Biochemist: The target is the U-box domain of Arabidopsis thaliana U-box domain-containing protein 26: QIPYHFRCPISLDLMSDPVTISTGQTYDRTSIDSWIAMGNTTCPVTRVALSDFTLIPNHTLRRLIQEWCVANRSN

The starting antibody Fv, with its heavy (HC) and light (LC) chains each numbered sequentially, is: VH: QVQLVQSGAEVKKPGASVKVSCKASGYNSNIGDINWVRQAPGQGLEWMGWITLRTGNTNYAQKVQGRVTMTADTSTSTAYMDLRSLRSDDTAVYYCARTDYPPGFYVMSVWGQGTTVTVSS VL: DIVMTQTPLSLSVTPGQPASISCKSSQSLVIRGGYSDLYWYLQKPGQPPQLLIYKASNRFSGVPDRFSGSGSGTDFTLKISRVEAEDVGIYYCMQDLHNLATFGQGTKVEIK

A model of the two together, with the target as the first chain:
Amino acid sequence: QIPYHFRCPISLDLMSDPVTISTGQTYDRTSIDSWIAMGNTTCPVTRVALSDFTLIPNHTLRRLIQEWCVANRSN
Amino acid sequence: QVQLVQSGAEVKKPGASVKVSCKASGYNSNIGDINWVRQAPGQGLEWMGWITLRTGNTNYAQKVQGRVTMTADTSTSTAYMDLRSLRSDDTAVYYCARTDYPPGFYVMSVWGQGTTVTVSS
Amino acid sequence: DIVMTQTPLSLSVTPGQPASISCKSSQSLVIRGGYSDLYWYLQKPGQPPQLLIYKASNRFSGVPDRFSGSGSGTDFTLKISRVEAEDVGIYYCMQDLHNLATFGQGTKVEIK
């Protein structure tokens, strides 16, 4: 039921700290940090080489996820 | 868990084309990529290429460059491999394999059952 | 392309005895962080390949601990500490460096 845009492509879980990398793709911070720490130099979903390892917070997506969580609190 | 189901066996004449399908089922079927690997009778595995499911990026082995096109339809979670200008040495079992991202690695962890393509005159 | 060379191409093993398969690459497979981009697959008779080892030494989920991978750079080894009847098949090493995969020729393992 979680919208697919709110899931991290690596973990498949709801993102808690969405960050955008040099390819424009967004991941959960802990997942992409681990990906890079294990020696990978490509964007996971595009396989494009990363020009740098800068992680830019996606504040809009984080807010959308938080709003979704509040609206869908139940049982 | 993702499962991959491939289209059925094909018999083709030299010069024809074949299009093999690979349907992914499961919650995360549109994430990751699909690799195509073939195996001629009595021979080893030969990687043909991959396609990224989210973005449609492809990369092909040099041996089949120019004759192969890989596509994906995310609405049906199906990847396709179209091999043209078939020759008798294209006779093989063609496998699709899904790349998963266990923490920190690309791995071909899920494989289809294989599709036999026979090219005979 | 990176050439992957396996030795031996065939092994006949008494049940319960160890087996060892060598894989050599024509170029270094080291990536950032010191990992090697080397994988081992088993293809049992009549089945598609299945992943055993990723990044040279990491066992994939569900793979028995009698399988182990070692090596770095250009020289890699797969060891089976005690070969069982279910281990028969063809073992392939594979590299995936630079988004272009290549397989070794395969090593057929049989029970003697």
């Amino acid at each position: 039921q979680i919208p697919y845009h709110f899931r991290c492509p690596i973990s498949l879980d709801l993102m808690s700290d969405p960050v955008t990398i040099s390819t424009g793709q967004t991941y959960d911070r802990t997942s992409i940090d681990s990906w890079i720490a294990m020696g990978n130099t490509t964007c996971p979903v595009t396989r494009v080489a990363l020009s740098d390892f800068t992680l830019i917070p996606n504040h809009t997506l984080r807010r959308l996820i938080q709003e979704w969580c509040v609206a869908n609190r139940s049982n | 868990q993702v499962q991959l189901v491939q289209s059925g066996a094909e018999v083709k004449k030299p010069g024809a084309s074949v299009k093999v399908s690979c349907k992914a089922s499961g919650y995360n079927s549109n994430i990751g990529d699909i690799n195509w690997v073939r195996q001629a009778p009595g021979q080893g595995l030969e990687w043909m290429g991959w396609i990224t499911l989210r973005t449609g990026n492809t990369n092909y082995a040099q041996k089949v460059q120019g004759r192969v096109t890989m596509t994906a339809d995310t609405s049906t979670s199906t990847a396709y491999m179209d091999l043209r200008s078939l020759r008798s040495d294209d006779t093989a079992v063609y496998y699709c394999a899904r790349t998963d991202y266990p923490p920190g690695f690309y791995v071909m962890s899920v494989w289809g059952q294989g599709t036999t393509v026979t090219v005979s005159s | 392309d990176i050439v992957m060379t396996q030795t031996p191409l065939s092994l006949s093993v008494t049940p319960g005895q160890p087996a060892s398969i060598s894989c050599k690459s024509s170029q270094s497979l080291v990536i950032r962080g010191g990992y090697s981009d080397l994988y081992w697959y088993l293809q049992k008779p009549g089945q598609p390949p299945q992943l055993l080892i990723y990044k040279a030494s990491n066992r994939f989920s569900g793979v028995p601990d009698r399988f182990s991978g070692s090596g770095s750079g250009t020289d890699f080894t797969l060891k089976i500490s005690r070969v069982e009847a279910e281990d028969v098949g063809i073992y392939y090493c594979m590299q995936d460096l630079h988004n272009l995969a290549t397989f070794g020729q395969g090593t057929k393992v049989e029970i003697k």

Structural biologist: Every structure and effect described here is computed, not measured.

Biochemist: What happens with HC W50V/Y106W plus LC I31Q/Y35V?

Structural biologist: HC Trp50 rests against target Arg47, while HC Tyr106 contacts target Trp35, Pro44 and Arg47 and hydrogen-bonds to the Thr42–Pro44 stretch. LC Ile31 and Tyr35 meet target Gly39 and Met38, respectively. The variant ranks worse, so the starting design remains the baseline. With no reliable model of the complex, no single substitution can be blamed.

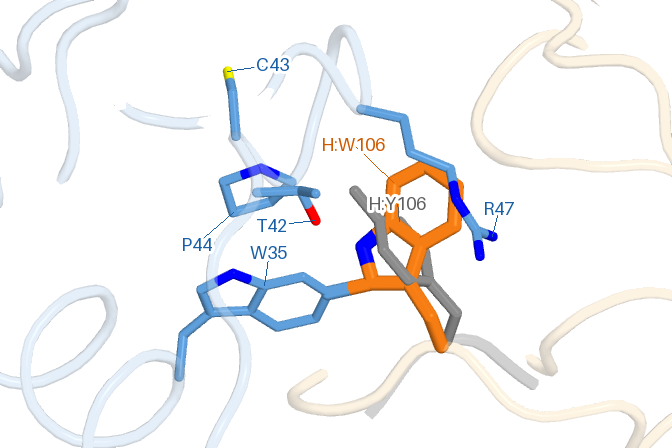
HC Y106W, with the old side chain gray, the new one orange, and target Trp35, Thr42, Cys43, Pro44 and Arg47 blue. Throughout, dashed lines are the polar contacts of just the one model drawn; the text follows the consensus of the predictions, so the two can differ.

Biochemist: What about HC N35Q/R54K with LC R32I/Y35L?

Structural biologist: HC Asn35 and Arg54 only graze the target. LC Arg32 lies against target Gly39, Thr41 and Phe53, and LC Tyr35 against target Met38. Predicted binding is reduced. The new pose is uncertain, though disturbing those light-chain contacts is a plausible cause.

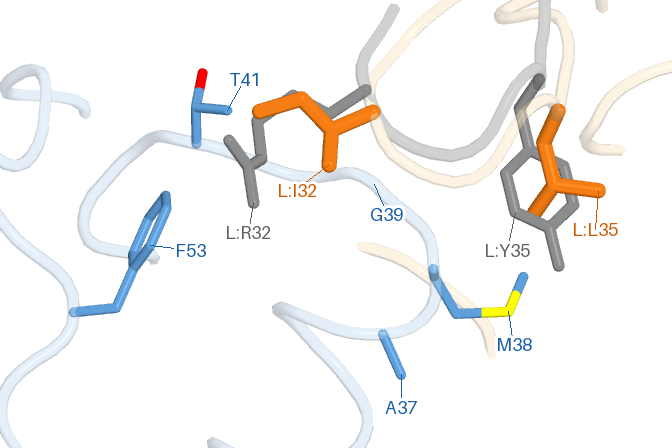
LC R32I/Y35L beside target Ala37, Met38, Gly39, Thr41 and Phe53.

Biochemist: And HC F105L with LC D96Y?

Structural biologist: HC Phe105 brushes target Trp35 and Asn40, and LC Asp96 forms a salt bridge with target Arg47. This variant is a poorer predicted binder, without a dependable pose. Tyrosine cannot supply the negative charge, which may matter, but neither substitution is isolated.

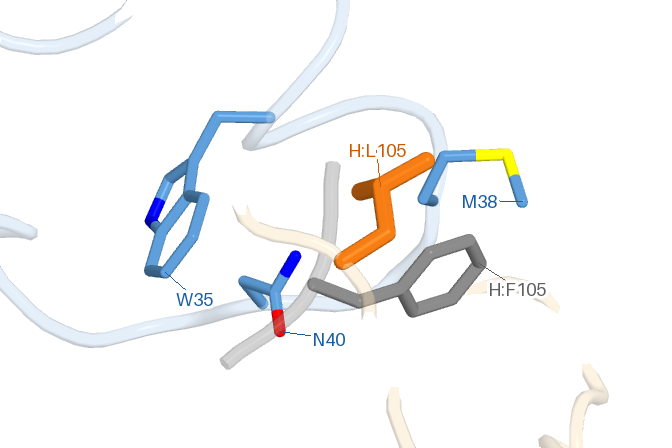
HC F105L near target Trp35, Met38 and Asn40.

Biochemist: How does HC Y27W/Y101M fare?

Structural biologist: HC Tyr27 touches and hydrogen-bonds to target Arg7. HC Tyr101 covers target Ile10, Trp35, Pro44 and Val45, bonding to the Pro44 backbone. Predicted affinity increases, and this becomes the baseline.

HC Trp27 makes no consistent contact, while HC Met101 keeps target Trp35 and Pro44. HC Pro102, HC Phe105 and LC Tyr54 now meet target Ile10, Trp35 and Met38, respectively, although hydrogen bonds to target Asn40 and Thr42 disappear. Flexible methionine may let the loop settle differently on this hydrophobic patch, but the credit belongs to the pair.

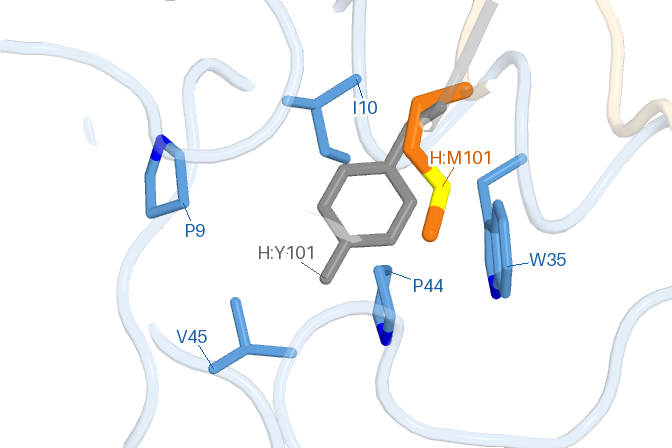
HC Y101M among target Pro9, Ile10, Trp35, Pro44 and Val45.

Biochemist: What does reversing a charge with HC R54E do?

Structural biologist: In this baseline, HC Arg54 lies against target Tyr4, Pro9 and Val45. Predicted binding is essentially unchanged, and the substitution is not kept. Glutamate hydrogen-bonds to target Tyr4 and retains Val45, perhaps offsetting the packing lost on Pro9 and, elsewhere, Ile10.

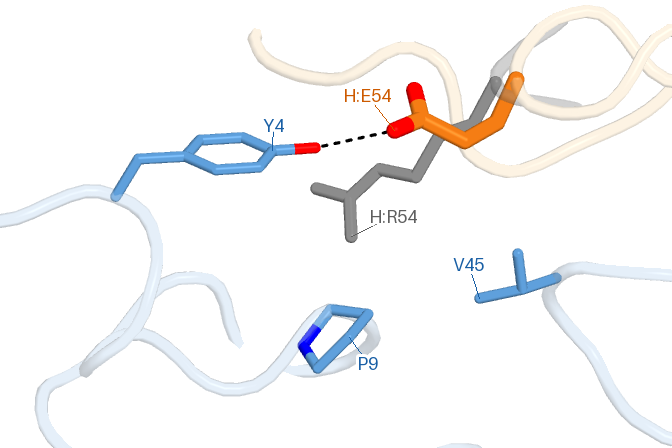
HC R54E with target Tyr4, Pro9 and Val45.

Biochemist: And that substitution within HC W50L/R54E/T55F/G104Y?

Structural biologist: Beforehand, HC Trp50 contacts target Arg47, HC Arg54 sits as just described, HC Thr55 skims target Val45 and Thr46, and HC Gly104 has no stable partner. The variant ranks far better, and all four substitutions are carried forward.

HC Phe55 covers target Gln25, Val45 and Thr46. HC Tyr104 reaches target Ile10, Ser31, Ser34 and Trp35, with its backbone bonding to Asn40. HC Tyr106 regains target Trp35 and Thr42, while HC Leu50 and Glu54 make only glancing contact. The new rings probably help by burying more target surface, though neither is tested alone.

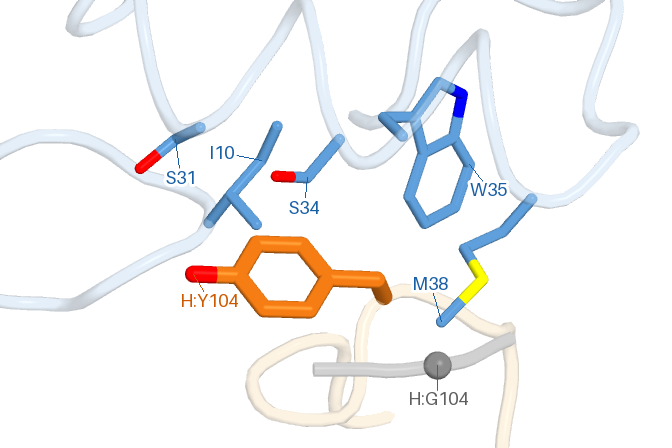
HC G104Y with target Ile10, Ser31, Ser34, Trp35 and Met38.

Biochemist: What about the reversion HC W27Y?

Structural biologist: By now HC Trp27 lies across target Tyr4, Arg7 and Leu12. The predicted effect is negative. Tyrosine hydrogen-bonds to target Arg7 and the Ile2 backbone but packs only against Arg7, suggesting that the broader indole is worth more here than those bonds.

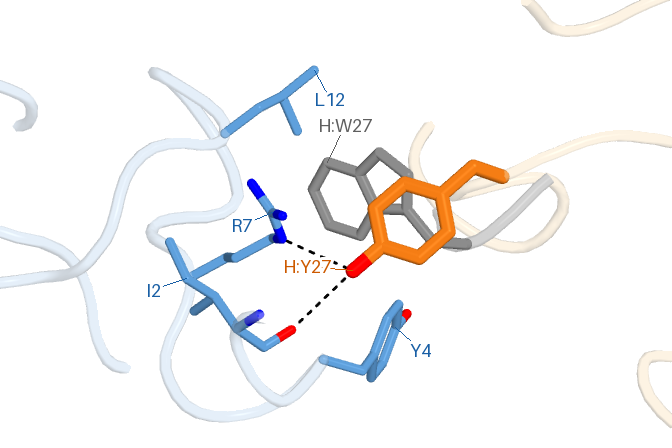
HC W27Y beside target Ile2, Tyr4, Arg7 and Leu12.

Biochemist: What follows from HC Y106V?

Structural biologist: HC Tyr106 sits among target Trp35, Pro44 and Arg47, hydrogen-bonding to Thr42 and the backbones of Cys43 and Pro44. Predicted affinity decreases sharply. Valine holds no lasting contact and the pose shifts, so tyrosine's reach and hydroxyl appear to anchor the antibody on this loop.

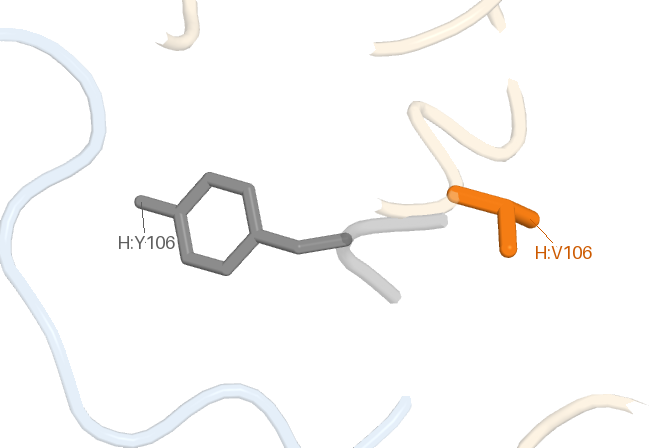
HC Y106V, with the previous binder superimposed on the new pose.

Biochemist: And LC N99Q?

Structural biologist: LC Asn99 touches and hydrogen-bonds to target Arg47. Predicted binding is improved, making this the baseline. Glutamine keeps those interactions and adds a hydrogen bond to that arginine's backbone. Its extra methylene probably puts the amide within easier reach.

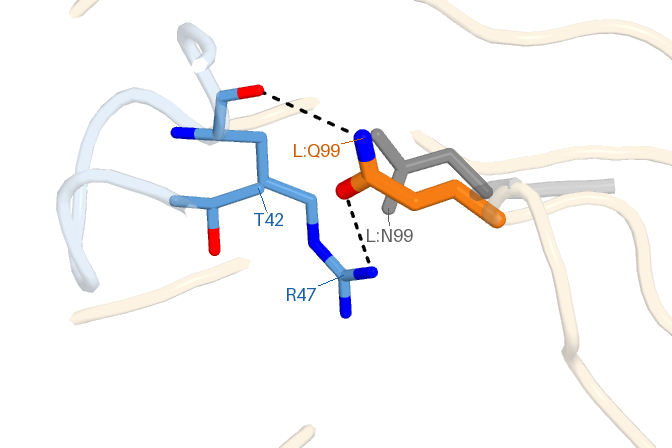
LC N99Q with target Thr42 and Arg47.

Biochemist: How does HC L50Y/F55M compare?

Structural biologist: HC Leu50 now rests on target Arg47, and HC Phe55 spans target Gln25, Val45 and Thr46. The result is a much poorer predicted binder. HC Tyr50 still meets the arginine, but HC Met55 retains only target Thr46, and HC Phe105 loses target Met38. Losing the flat ring at HC 55 is a likely cause, though the bulkier tyrosine may contribute.

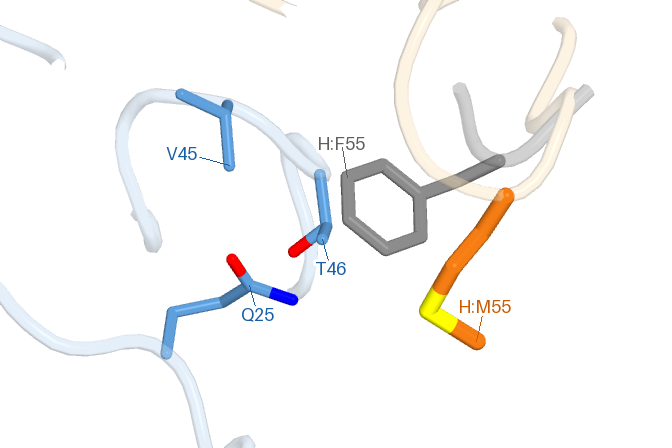
HC F55M beside target Gln25, Val45 and Thr46.

Biochemist: What about HC D33E/P102Y?

Structural biologist: HC Asp33 forms a salt bridge with target Arg47, and HC Pro102 scarcely reaches target Ile10. Predicted binding is greatly reduced. No trustworthy pose emerges, so either the longer acid or an altered loop shape could be responsible.

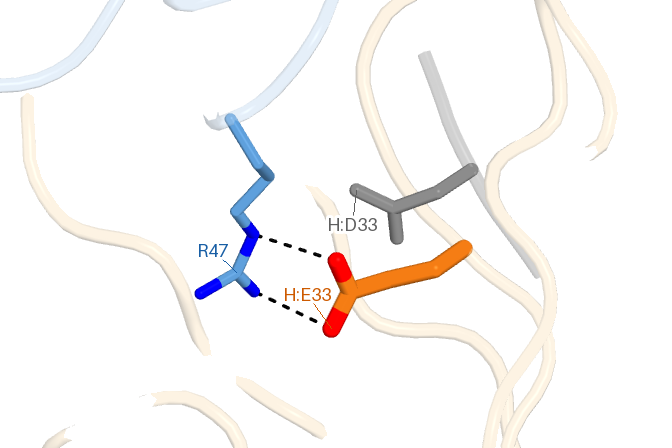
HC D33E near target Arg47.

Biochemist: And HC W27Y/F105Y with LC R32E/G33L?

Structural biologist: HC Trp27 covers target Tyr4, Arg7 and Leu12, and HC Phe105 meets target Met38. LC Arg32 contacts target Ile36, Gly39 and Phe53 and bonds to the Ile36 and Asn40 backbones; LC Gly33 grazes target Gly39. The variant ranks far worse, and its placement is unresolved. Glutamate cannot replace arginine as a donor to backbone carbonyls, which may compound the penalty already seen for HC W27Y.

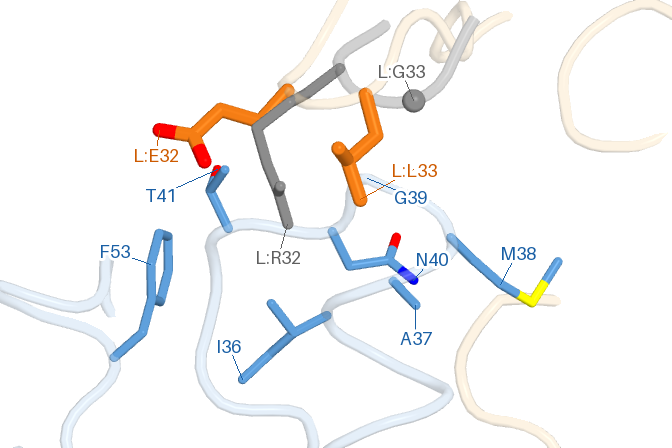
LC R32E/G33L alongside target Ile36 through Thr41 and Phe53.

Biochemist: What if HC L50W and LC Q99N restore two starting residues?

Structural biologist: HC Leu50 and LC Gln99 both contact target Arg47, the glutamine bonding to its side chain and backbone. Predicted affinity decreases. Tryptophan still lies against the arginine, while asparagine keeps only the side-chain bond. Undoing LC N99Q could explain this alone, so it says little against tryptophan.

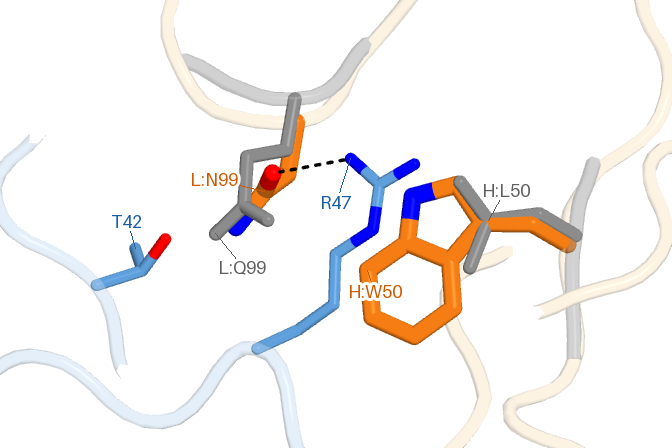
LC Q99N and HC L50W with target Thr42 and Arg47.

Biochemist: What does HC D33E do by itself?

Structural biologist: It lengthens the acid paired with target Arg47. The predicted effect is strongly negative. The salt bridge survives, but HC Leu50 loses that arginine, and HC Trp27 loses target Arg7 and Leu12. Accommodating the extra length may nudge other parts of the interface apart.

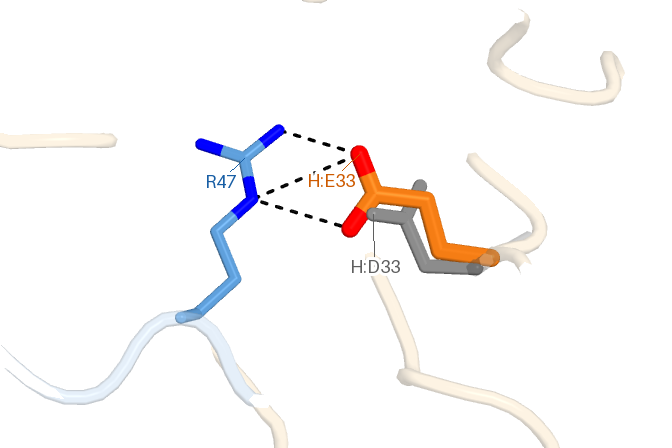
HC D33E facing target Arg47.

Biochemist: And HC P103I?

Structural biologist: HC Pro103 has no persistent target contact. Predicted binding is much reduced. Isoleucine reaches target Ile10, and some contacts form elsewhere, but HC Trp27 loses target Arg7 and Leu12, and HC Ile31 loses target Tyr4. The proline probably serves by shaping the CDR-H3 loop.

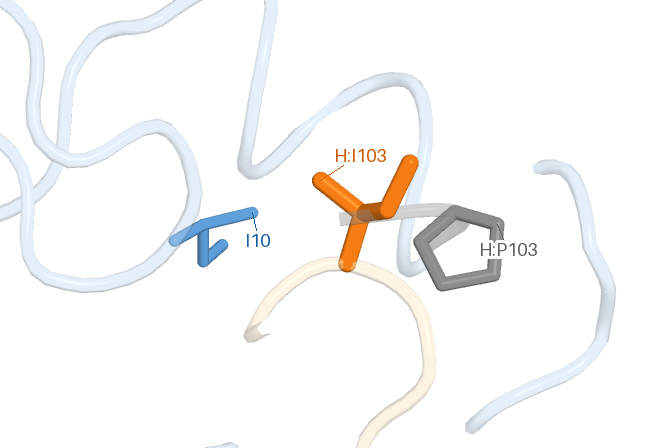
HC P103I beside target Ile10.

Biochemist: Which design is best overall?

Structural biologist: The one carrying HC Y27W/W50L/R54E/T55F/Y101M/G104Y and LC N99Q. It ranks far better than the start and has a confidently predicted interface: VH: QVQLVQSGAEVKKPGASVKVSCKASGWNSNIGDINWVRQAPGQGLEWMGLITLEFGNTNYAQKVQGRVTMTADTSTSTAYMDLRSLRSDDTAVYYCARTDMPPYFYVMSVWGQGTTVTVSS VL: DIVMTQTPLSLSVTPGQPASISCKSSQSLVIRGGYSDLYWYLQKPGQPPQLLIYKASNRFSGVPDRFSGSGSGTDFTLKISRVEAEDVGIYYCMQDLHQLATFGQGTKVEIK

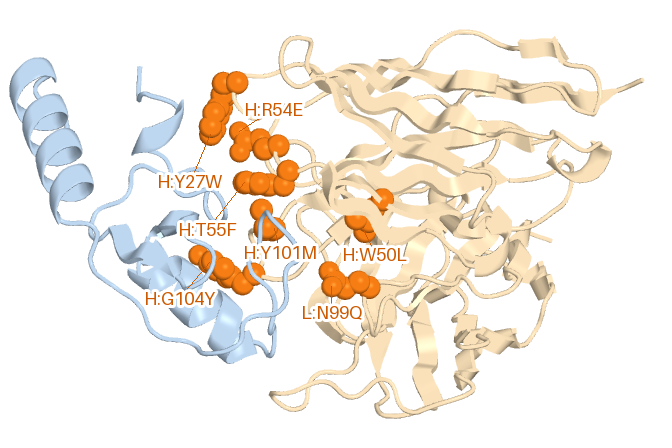
The final complex, with the target pale blue, the binder pale orange and side chains differing from the start as orange spheres.

Biochemist: So what does this target want from a binder?

Structural biologist: The predictions favor surrounding target Arg47 with side chains of particular lengths: a short acid at HC 33, the longer amide at LC 99, and a tyrosine at HC 106 that also bonds to the target's Thr42–Pro44 loop.

Around that center, they favor broad nonpolar contact, with HC Trp27 over target Tyr4, Arg7 and Leu12. Combined substitutions also support HC Phe55 on target Val45 and Thr46, and HC Met101 and Tyr104 around target Ile10 and Trp35. More tentatively, they support keeping LC Arg32 as a donor to the target backbone.

They argue against shrinking HC Tyr106, lengthening HC Asp33 or replacing HC Pro103, even though that proline makes no stable contact. A retained salt bridge or an added contact can still accompany lower predicted affinity when packing is lost elsewhere.